Side-chain swaps in a nanobody against a FeoA domain protein

The target is a FeoA domain protein from Veillonellaceae: MPLSMLQRGESGVVKSIHGKQKDIRHLADLGVVVGATVKAVNEIEGNIIIEVKGSRLAMNKIMANRIILDV

The starting binder is a nanobody, numbered sequentially along its chain: QVQLQESGGGLVQPGGSLRLSCAASGFTVSSYLMGWVRQAPGEGREWVSAINPSGDEIYYADSVKGRFTIARDNVKNTLYLLMDSLKSDDTAVYYCARRYDRRGGNGRARFYWGQGTQVTVSS

A model of the two together, with the target as the first chain:
């Protein structure tokens, strides 16, 4: 299931990340890697706020659709 | 109480079409996130499509975009997967899925699954 479809309060473990290598590397620098647990915190104007390793970050739904969770 | 019954699978040739059905009971299909998940032998599960309750957000895996269409009929309380231009790589058991009721809680995303329907694409 894509990260973009988590409800507020739900979490999942990252199974795969698709897209350009530059984007994959950028997500990895922020802690978003295969095996990481991500939690949906909020959604604001089409952006999803997630929590990973105690930090929060925002991404648009296009990027969130590329992050596939093992659910 | 919650039941999901998949049907419509079968043997088809490459390039063929199928329509999978998921008859739901114990809940209303438009009240929950629902989707289709497939599993080929020796592989993990792959979400191929999902639709949110309002129906305005729909997900397709890159491997099926342009070939598969998710739809639902609220009168028949049924979820569909229309599959066109089928390939051998689409061979799998296809499961209908519904999100758990998560009133007031945090935790891992969880889903109800049906028994599955086999799709085999072979010449």
């Amino acid at each position: 299931m894509p990260l973009s479809m988590l409800q507020r309060g739900e979490s999942g473990v990252v199974k795969s990340i698709h897209g350009k290598q530059k984007d994959i590397r950028h997500l990895a620098d922020l802690g978003v890697v295969v095996g990481a647990t991500v939690k949906a915190v909020n959604e604001i104007e089409g952006n999803i706020i997630i929590e990973v390793k105690g930090s929060r970050l925002a991404m648009n739904k296009i990027m969130a659709n590329r992050i596939i969770l093992d659910v | 109480q919650v039941q999901l019954q998949e049907s419509g699978g079968g043997l088809v040739q490459p390039g063929g079409s199928l329509r999978l059905s998921c008859a739901a009971s114990g809940f209303t299909v438009s009240s929950y996130l629902m989707g289709w998940v497939r599993q080929a032998p020796g592989e993990g599960r792959e979400w191929v499509s999902a639709i949110n309750p309002s129906g305005d957000e729909i997900y397709y895996a890159d491997s099926v975009k342009g070939r598969f269409t998710i739809a639902r009929d609220n009168v028949k309380n049924t979820l569909y997967l229309l599959m066109d231009s089928l390939k051998s790589d689409d061979t799998a058991v296809y499961y209908c899925a519904r999100r758990y009721d998560r009133r007031g809680g945090n935790g891992r995303a969880r889903f109800y699954w049906g028994q599955g329907t086999q799709v085999t694409v072979s010449s």

Every structure described here, and every effect on binding, is a computational prediction rather than a measurement.

The first variant combines E57T and Y59Q in CDR2 with R99P and N106S in CDR3, and it is strongly disfavored by the calculation. In the starting binder, E57 forms a salt bridge with target K61, Y59 lies against target P2 and M5, and N106 only grazes the surface. Binder R99 pairs with target E10 and hydrogen-bonds to the backbone of target M5, neither of which a proline side chain can do. The variant cannot be placed reliably on the target, and no single swap can be blamed. The starting design remains the running best.

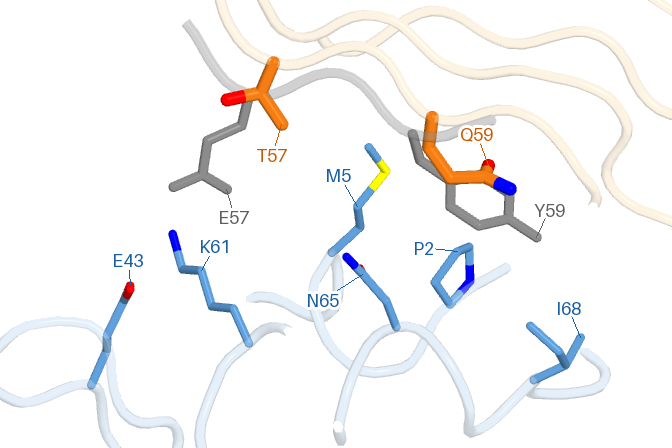
Binder swaps Y59Q and E57T, with old side chains in gray, new ones in orange, and target residues including P2, M5 and K61 in blue. These views use one predicted model apiece and draw its polar contacts as dashes; some don't hold up in repeat predictions, and the text doesn't count them.

A109W, in CDR3, is expected to reduce affinity sharply. The original alanine rests against target E10 while its backbone hydrogen-bonds to that of target S11. No dependable arrangement emerges for the variant, but a plausible reading is that the rigid indole is too bulky for a place where the two main chains run so close. The swap is dropped.

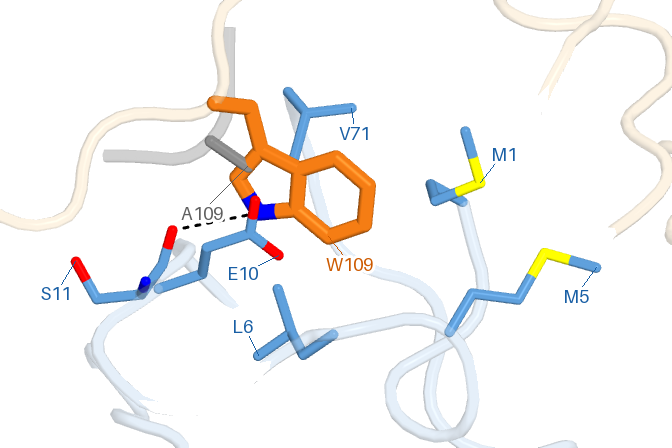
Binder swap A109W among target M1, M5, L6, E10, S11 and V71.

With A109S at the same position, predicted affinity decreases. Serine is close to alanine in size, so bulk is an unlikely cause, yet the binding geometry again becomes uncertain. The nonpolar target residues M1, L6 and V71 lie nearby, and a hydroxyl may be poorly accommodated among them. Alanine stays.

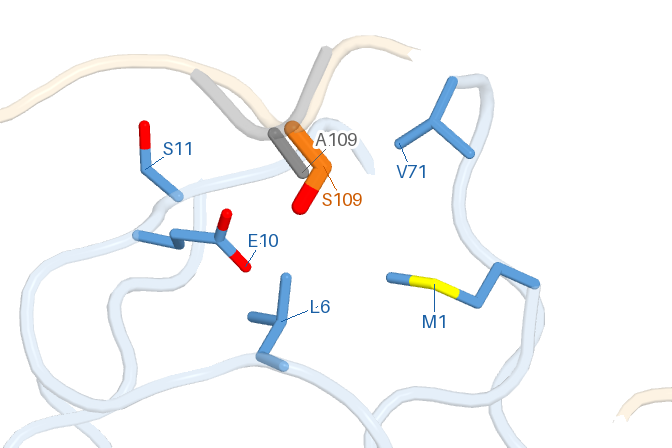
Binder swap A109S beside target M1, L6, E10, S11 and V71.

The next variant carries E57H, Y59S, N106L and F111K, and it is predicted to destabilize the complex severely. It removes the acidic partner of target K61 along with two aromatic rings, that of binder Y59 on target P2 and M5 and that of binder F111, in CDR3, on target M1 and V71. Putting a charged lysine against the latter, hydrophobic pair could be costly. With the swaps made together and no trustworthy structure, however, their shares cannot be separated, and none is kept.

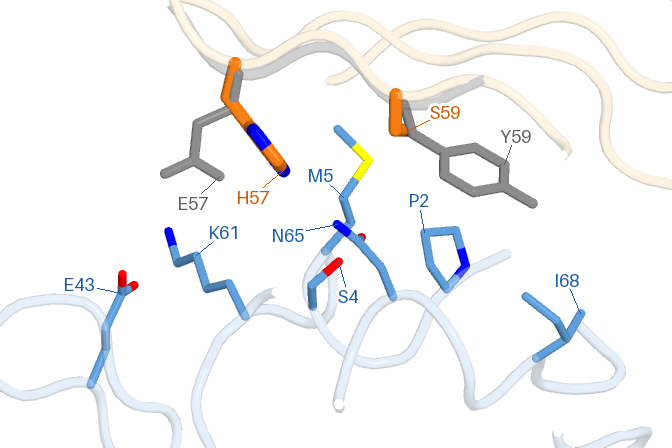
Binder swaps E57H and Y59S, overlaid on the earlier design's pose, near target P2, M5, E43 and K61.

For I58Y, in CDR2, the predicted effect is negative. Isoleucine makes only glancing contact with target M5, and tyrosine does the same, so the contacts do not explain the loss. The starting design is still the running best.

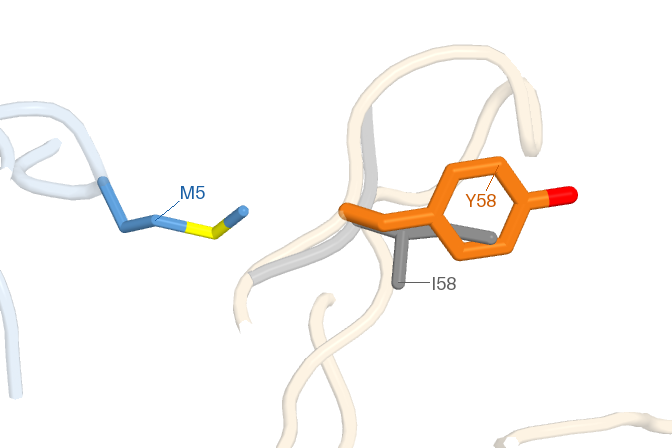
Binder swap I58Y next to target M5.

N106E, in CDR3, is expected to enhance affinity. The asparagine merely brushes target G9 and K39, whereas the glutamate settles against G9 and forms a salt bridge with K39. Its extra methylene and negative charge appear to supply the reach and the attraction needed to engage the lysine. This variant becomes the running best.

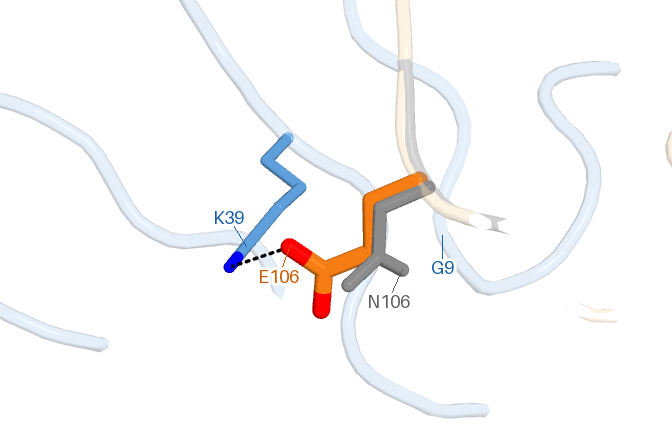
Binder swap N106E with target G9 and K39.

E57R reverses a charge in CDR2 and leaves predicted affinity about the same. The glutamate pairs with target K61 but also sits near the like-charged target E43. Arginine instead faces a like charge in K61 and hydrogen-bonds to the backbone of target S4, while binder L33 gains contact with target M1. With both an acid and a base on this part of the target, either charge probably brings a mixture of benefit and cost. The running best keeps E57.

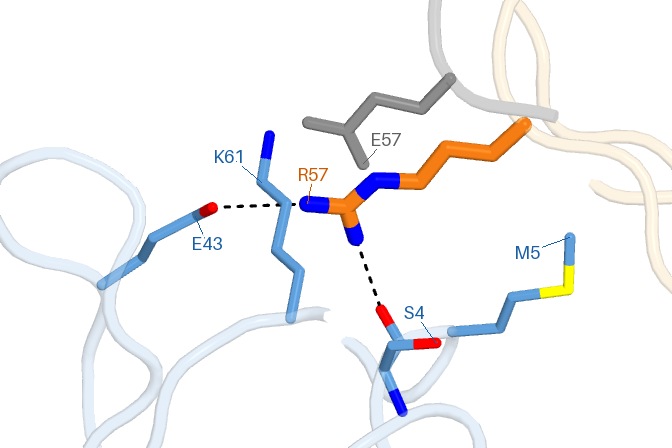
Binder swap E57R near target S4, M5, E43 and K61.

The calculation is essentially indifferent to R108N, in CDR3. The arginine's hydrogen bond to the backbone of target D70 disappears, the asparagine only skims target S11, and binder E106 eases away from target G9. These lost contacts seem to contribute little, and the swap is not adopted.

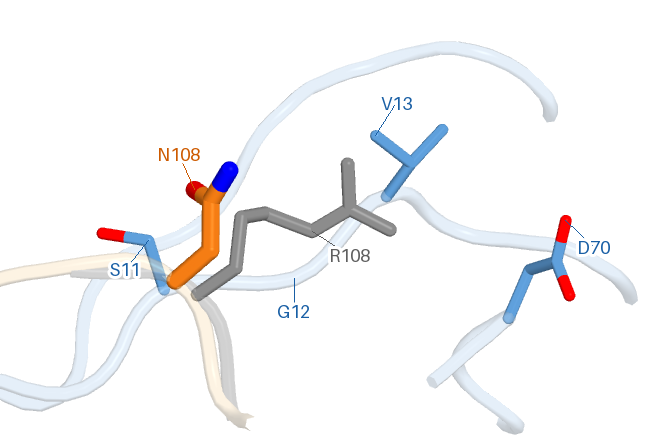
Binder swap R108N alongside target S11, G12, V13 and D70.

E106T is predicted to destabilize the complex. The short, neutral threonine has no salt bridge with target K39 and scarcely reaches target G9, and neighboring binder G107 loses its backbone hydrogen bond to G9. New hydrogen bonds from binder R99 and G104 to target Q7 apparently fail to compensate, while binder D101 comes close to the like-charged target E10. The result supports the inference that the charge pair is what makes glutamate useful here, and E106 is retained.

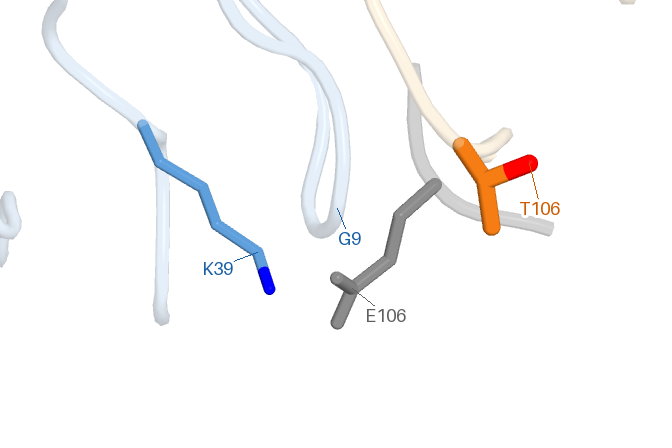
Binder swap E106T with target G9 and K39.

G107R, one step along CDR3, is disfavored by the calculation. The backbone hydrogen bonds from this position to target G9 and S11 survive, and binder R99 even gains packing against target E10, so the contacts offer no clear cause. Glycine may permit a loop conformation that is strained for a residue with a side chain, although this is conjecture. The running best is unchanged.

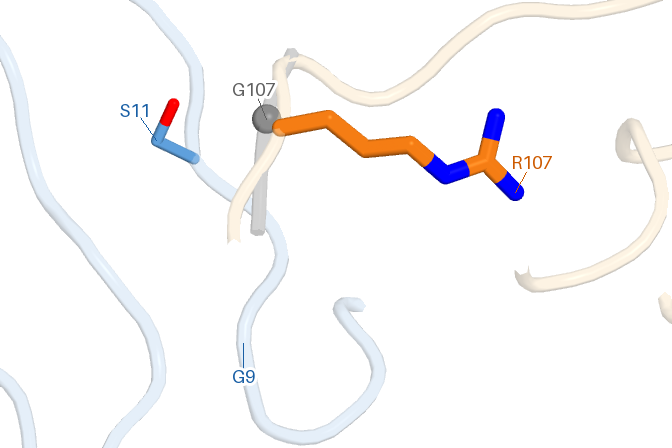
Binder swap G107R beside target G9 and S11.

When E57Q, I58Y, R99K and G107R are made together, predicted affinity decreases. Binder Q57 gives up the salt bridge to target K61, and Y58 remains peripheral. Binder K99 still pairs with target E10 and hydrogen-bonds to target Q7, but lacks the arginine's bond to the target M5 backbone. Binder R107 loses the backbone bond to target G9 and brings a positive charge near target K39, whose salt bridge with binder E106 also disappears. Since I58Y and G107R are each unfavorable alone, the variant says little about lysine at position 99. All four swaps are discarded.

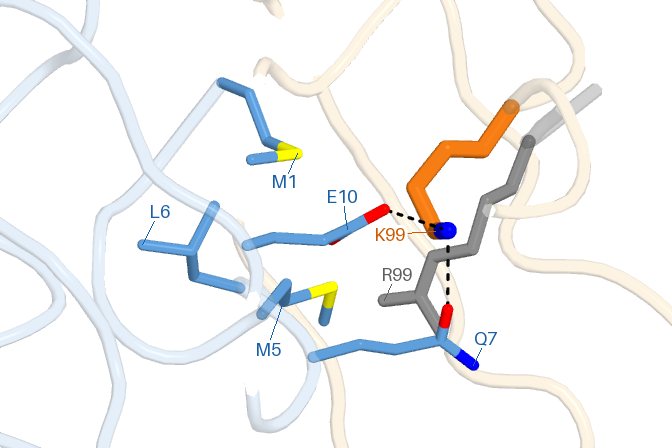
Binder swap R99K among target M1, M5, L6, Q7 and E10.

Y59W, in CDR2, is predicted to stabilize the complex. In the running best the tyrosine lies against target P2, M5 and N65, and tryptophan keeps these contacts while extending to target I68. Elsewhere, binder framework residue W47 gains a hydrogen bond to the backbone of target V71, and binder E106 loses its packing against target G9. The larger ring system probably covers this mostly nonpolar patch more fully. W59 joins E106 in the running best.

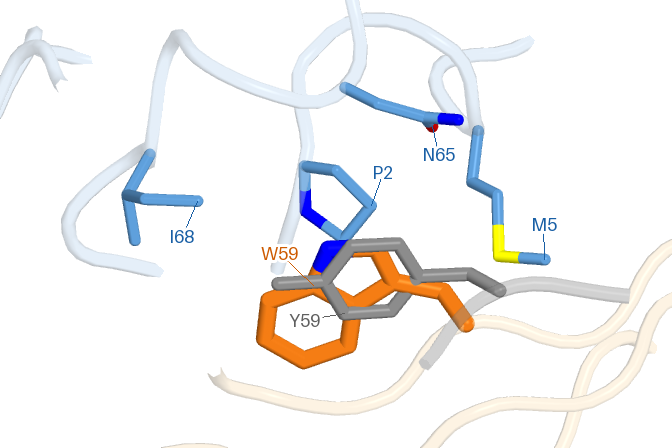
Binder swap Y59W against target P2, M5, N65 and I68.

A109I has no appreciable predicted effect. Isoleucine preserves the alanine's backbone bond to target S11 and its contact with target E10, and it also reaches target M1, L6 and V71. Binder R108 gains contact with target V13, but binder W47 loses its hydrogen bond to target V71 and binder W59 lifts away from target M5. The site thus seems to accept a medium-sized aliphatic group, unlike tryptophan or serine, with the local gain perhaps offset elsewhere. The running best keeps alanine.

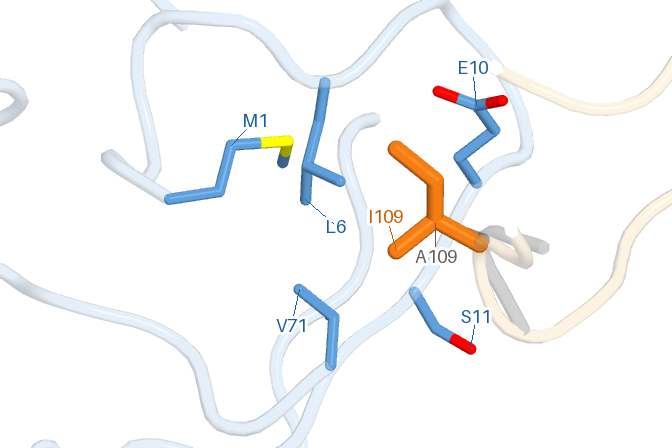
Binder swap A109I among target M1, L6, E10, S11 and V71.

For R102L, in CDR3, the predicted effect is positive. Despite its complementary charge, the arginine hardly engages target E10, whereas leucine fits against both G9 and E10 of the target. Because E10 already has a charged partner in binder R99, a compact nonpolar group lying along this target loop may be more useful than another long cation. L102 is carried forward.

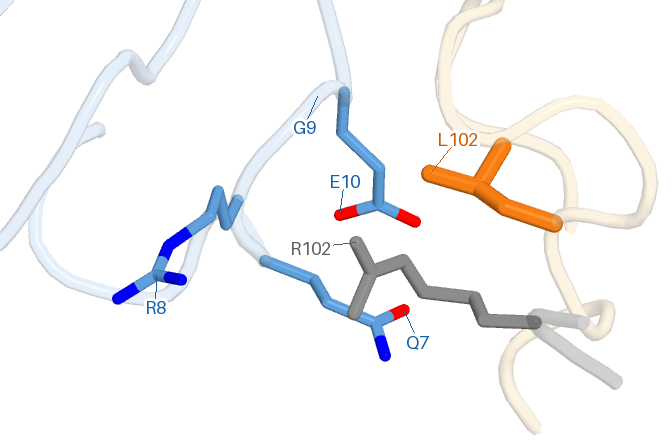
Binder swap R102L along target Q7, R8, G9 and E10.

A variant combining D56S in CDR2 with Y100R, R108P and A109I in CDR3 is favored by the calculation. Binder position 56 has no persistent target contact before or after, and position 100 loses only a faint contact with target Q7 and E10. Proline at 108 grazes target S11, as the arginine does by this stage. The clear new contacts belong to binder I109, which again reaches target M1, L6 and V71, this time without the loss of the hydrogen bond from binder W47. Proline might stiffen the loop in a suitable shape, but A109I alone is neutral in the earlier background, and no one swap can take the credit. All four enter the running best.

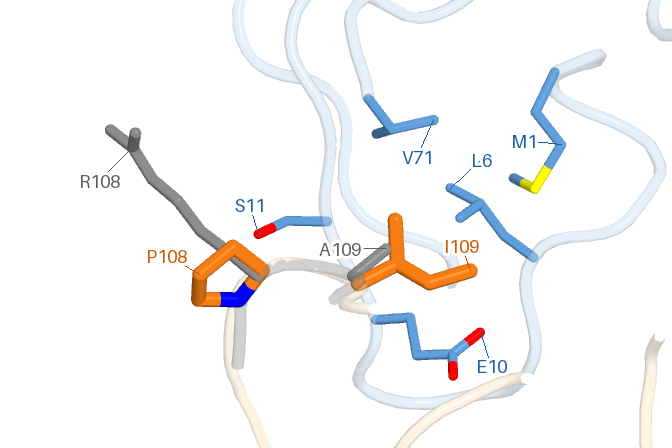
Binder swaps A109I and R108P near target M1, L6, E10, S11 and V71.

W59S is expected to reduce affinity. In the running best the tryptophan covers target P2, N65 and I68 and hydrogen-bonds to the N65 backbone. Serine touches target P2 and M5, and binder A50 also meets M5, but the interactions with N65 and I68 are gone. Together with the gain from tyrosine to tryptophan, this suggests that the position rewards a broad aromatic surface. W59 stays.

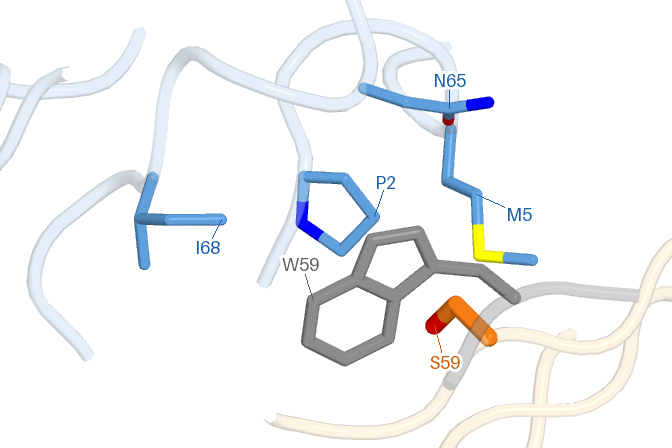
Binder swap W59S with target P2, M5, N65 and I68.

With R99Y, predicted affinity decreases steeply. The arginine forms a salt bridge with target E10, hydrogen-bonds to target Q7 and the target M5 backbone, and lies along Q7 and E10. Tyrosine has neither the charge nor the array of hydrogen-bond donors of a guanidinium group. The variant has no well-defined binding geometry, so loss of this network is a likely explanation rather than an observed one. The swap is rejected.

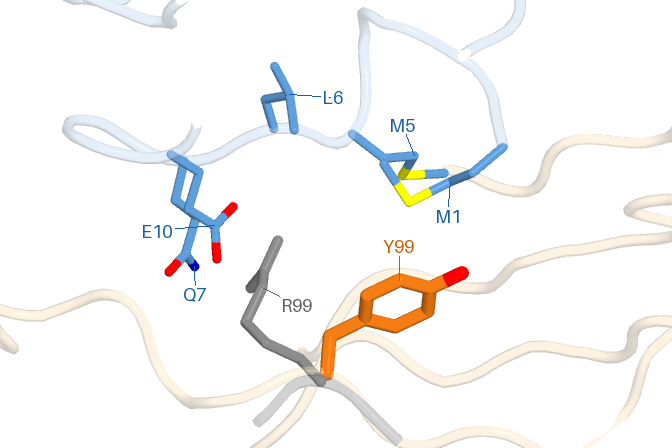
Binder swap R99Y, overlaid on the earlier design's pose, among target M1, M5, L6, Q7 and E10.

The best design overall therefore carries D56S, Y59W, Y100R, R102L, N106E, R108P and A109I. The calculation favors it over the starting design by a wide margin and models its interface with confidence. Its sequence is: QVQLQESGGGLVQPGGSLRLSCAASGFTVSSYLMGWVRQAPGEGREWVSAINPSGSEIWYADSVKGRFTIARDNVKNTLYLLMDSLKSDDTAVYYCARRRDLRGGEGPIRFYWGQGTQVTVSS

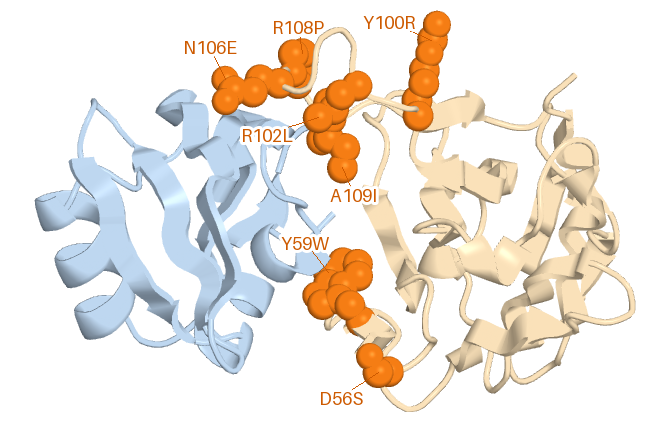
The whole final complex, with the target in pale blue, the binder in pale orange, and the side chains that differ from the start as orange spheres.

Against this target, the predictions favor a binder whose CDR3 follows the stretch from target M5 to S11. At its center is an arginine at binder position 99, which links target E10, Q7 and the M5 backbone. Leucine at 102 lies against target G9 and E10, glutamate at 106 pairs with target K39, and the main chain at 107 and 109 hydrogen-bonds to the target backbone, with glycine preferred over arginine at 107.

Around this polar core, the predictions favor hydrophobic cover for the two ends of the target chain. Tryptophan at binder position 59 spans target P2, N65 and I68, and binder L33 meets target M5. Binder W47 and F111 lie against target M1 and V71, with binder W113 also on V71. Position 109 suits a small or medium aliphatic side chain, either alanine or isoleucine, while positions 57 and 108 tolerate quite different residues. The changes to avoid, on these calculations, are tryptophan or serine at 109, tyrosine at 58 or 99, a small polar residue at 59, and loss of the negative charge at 106.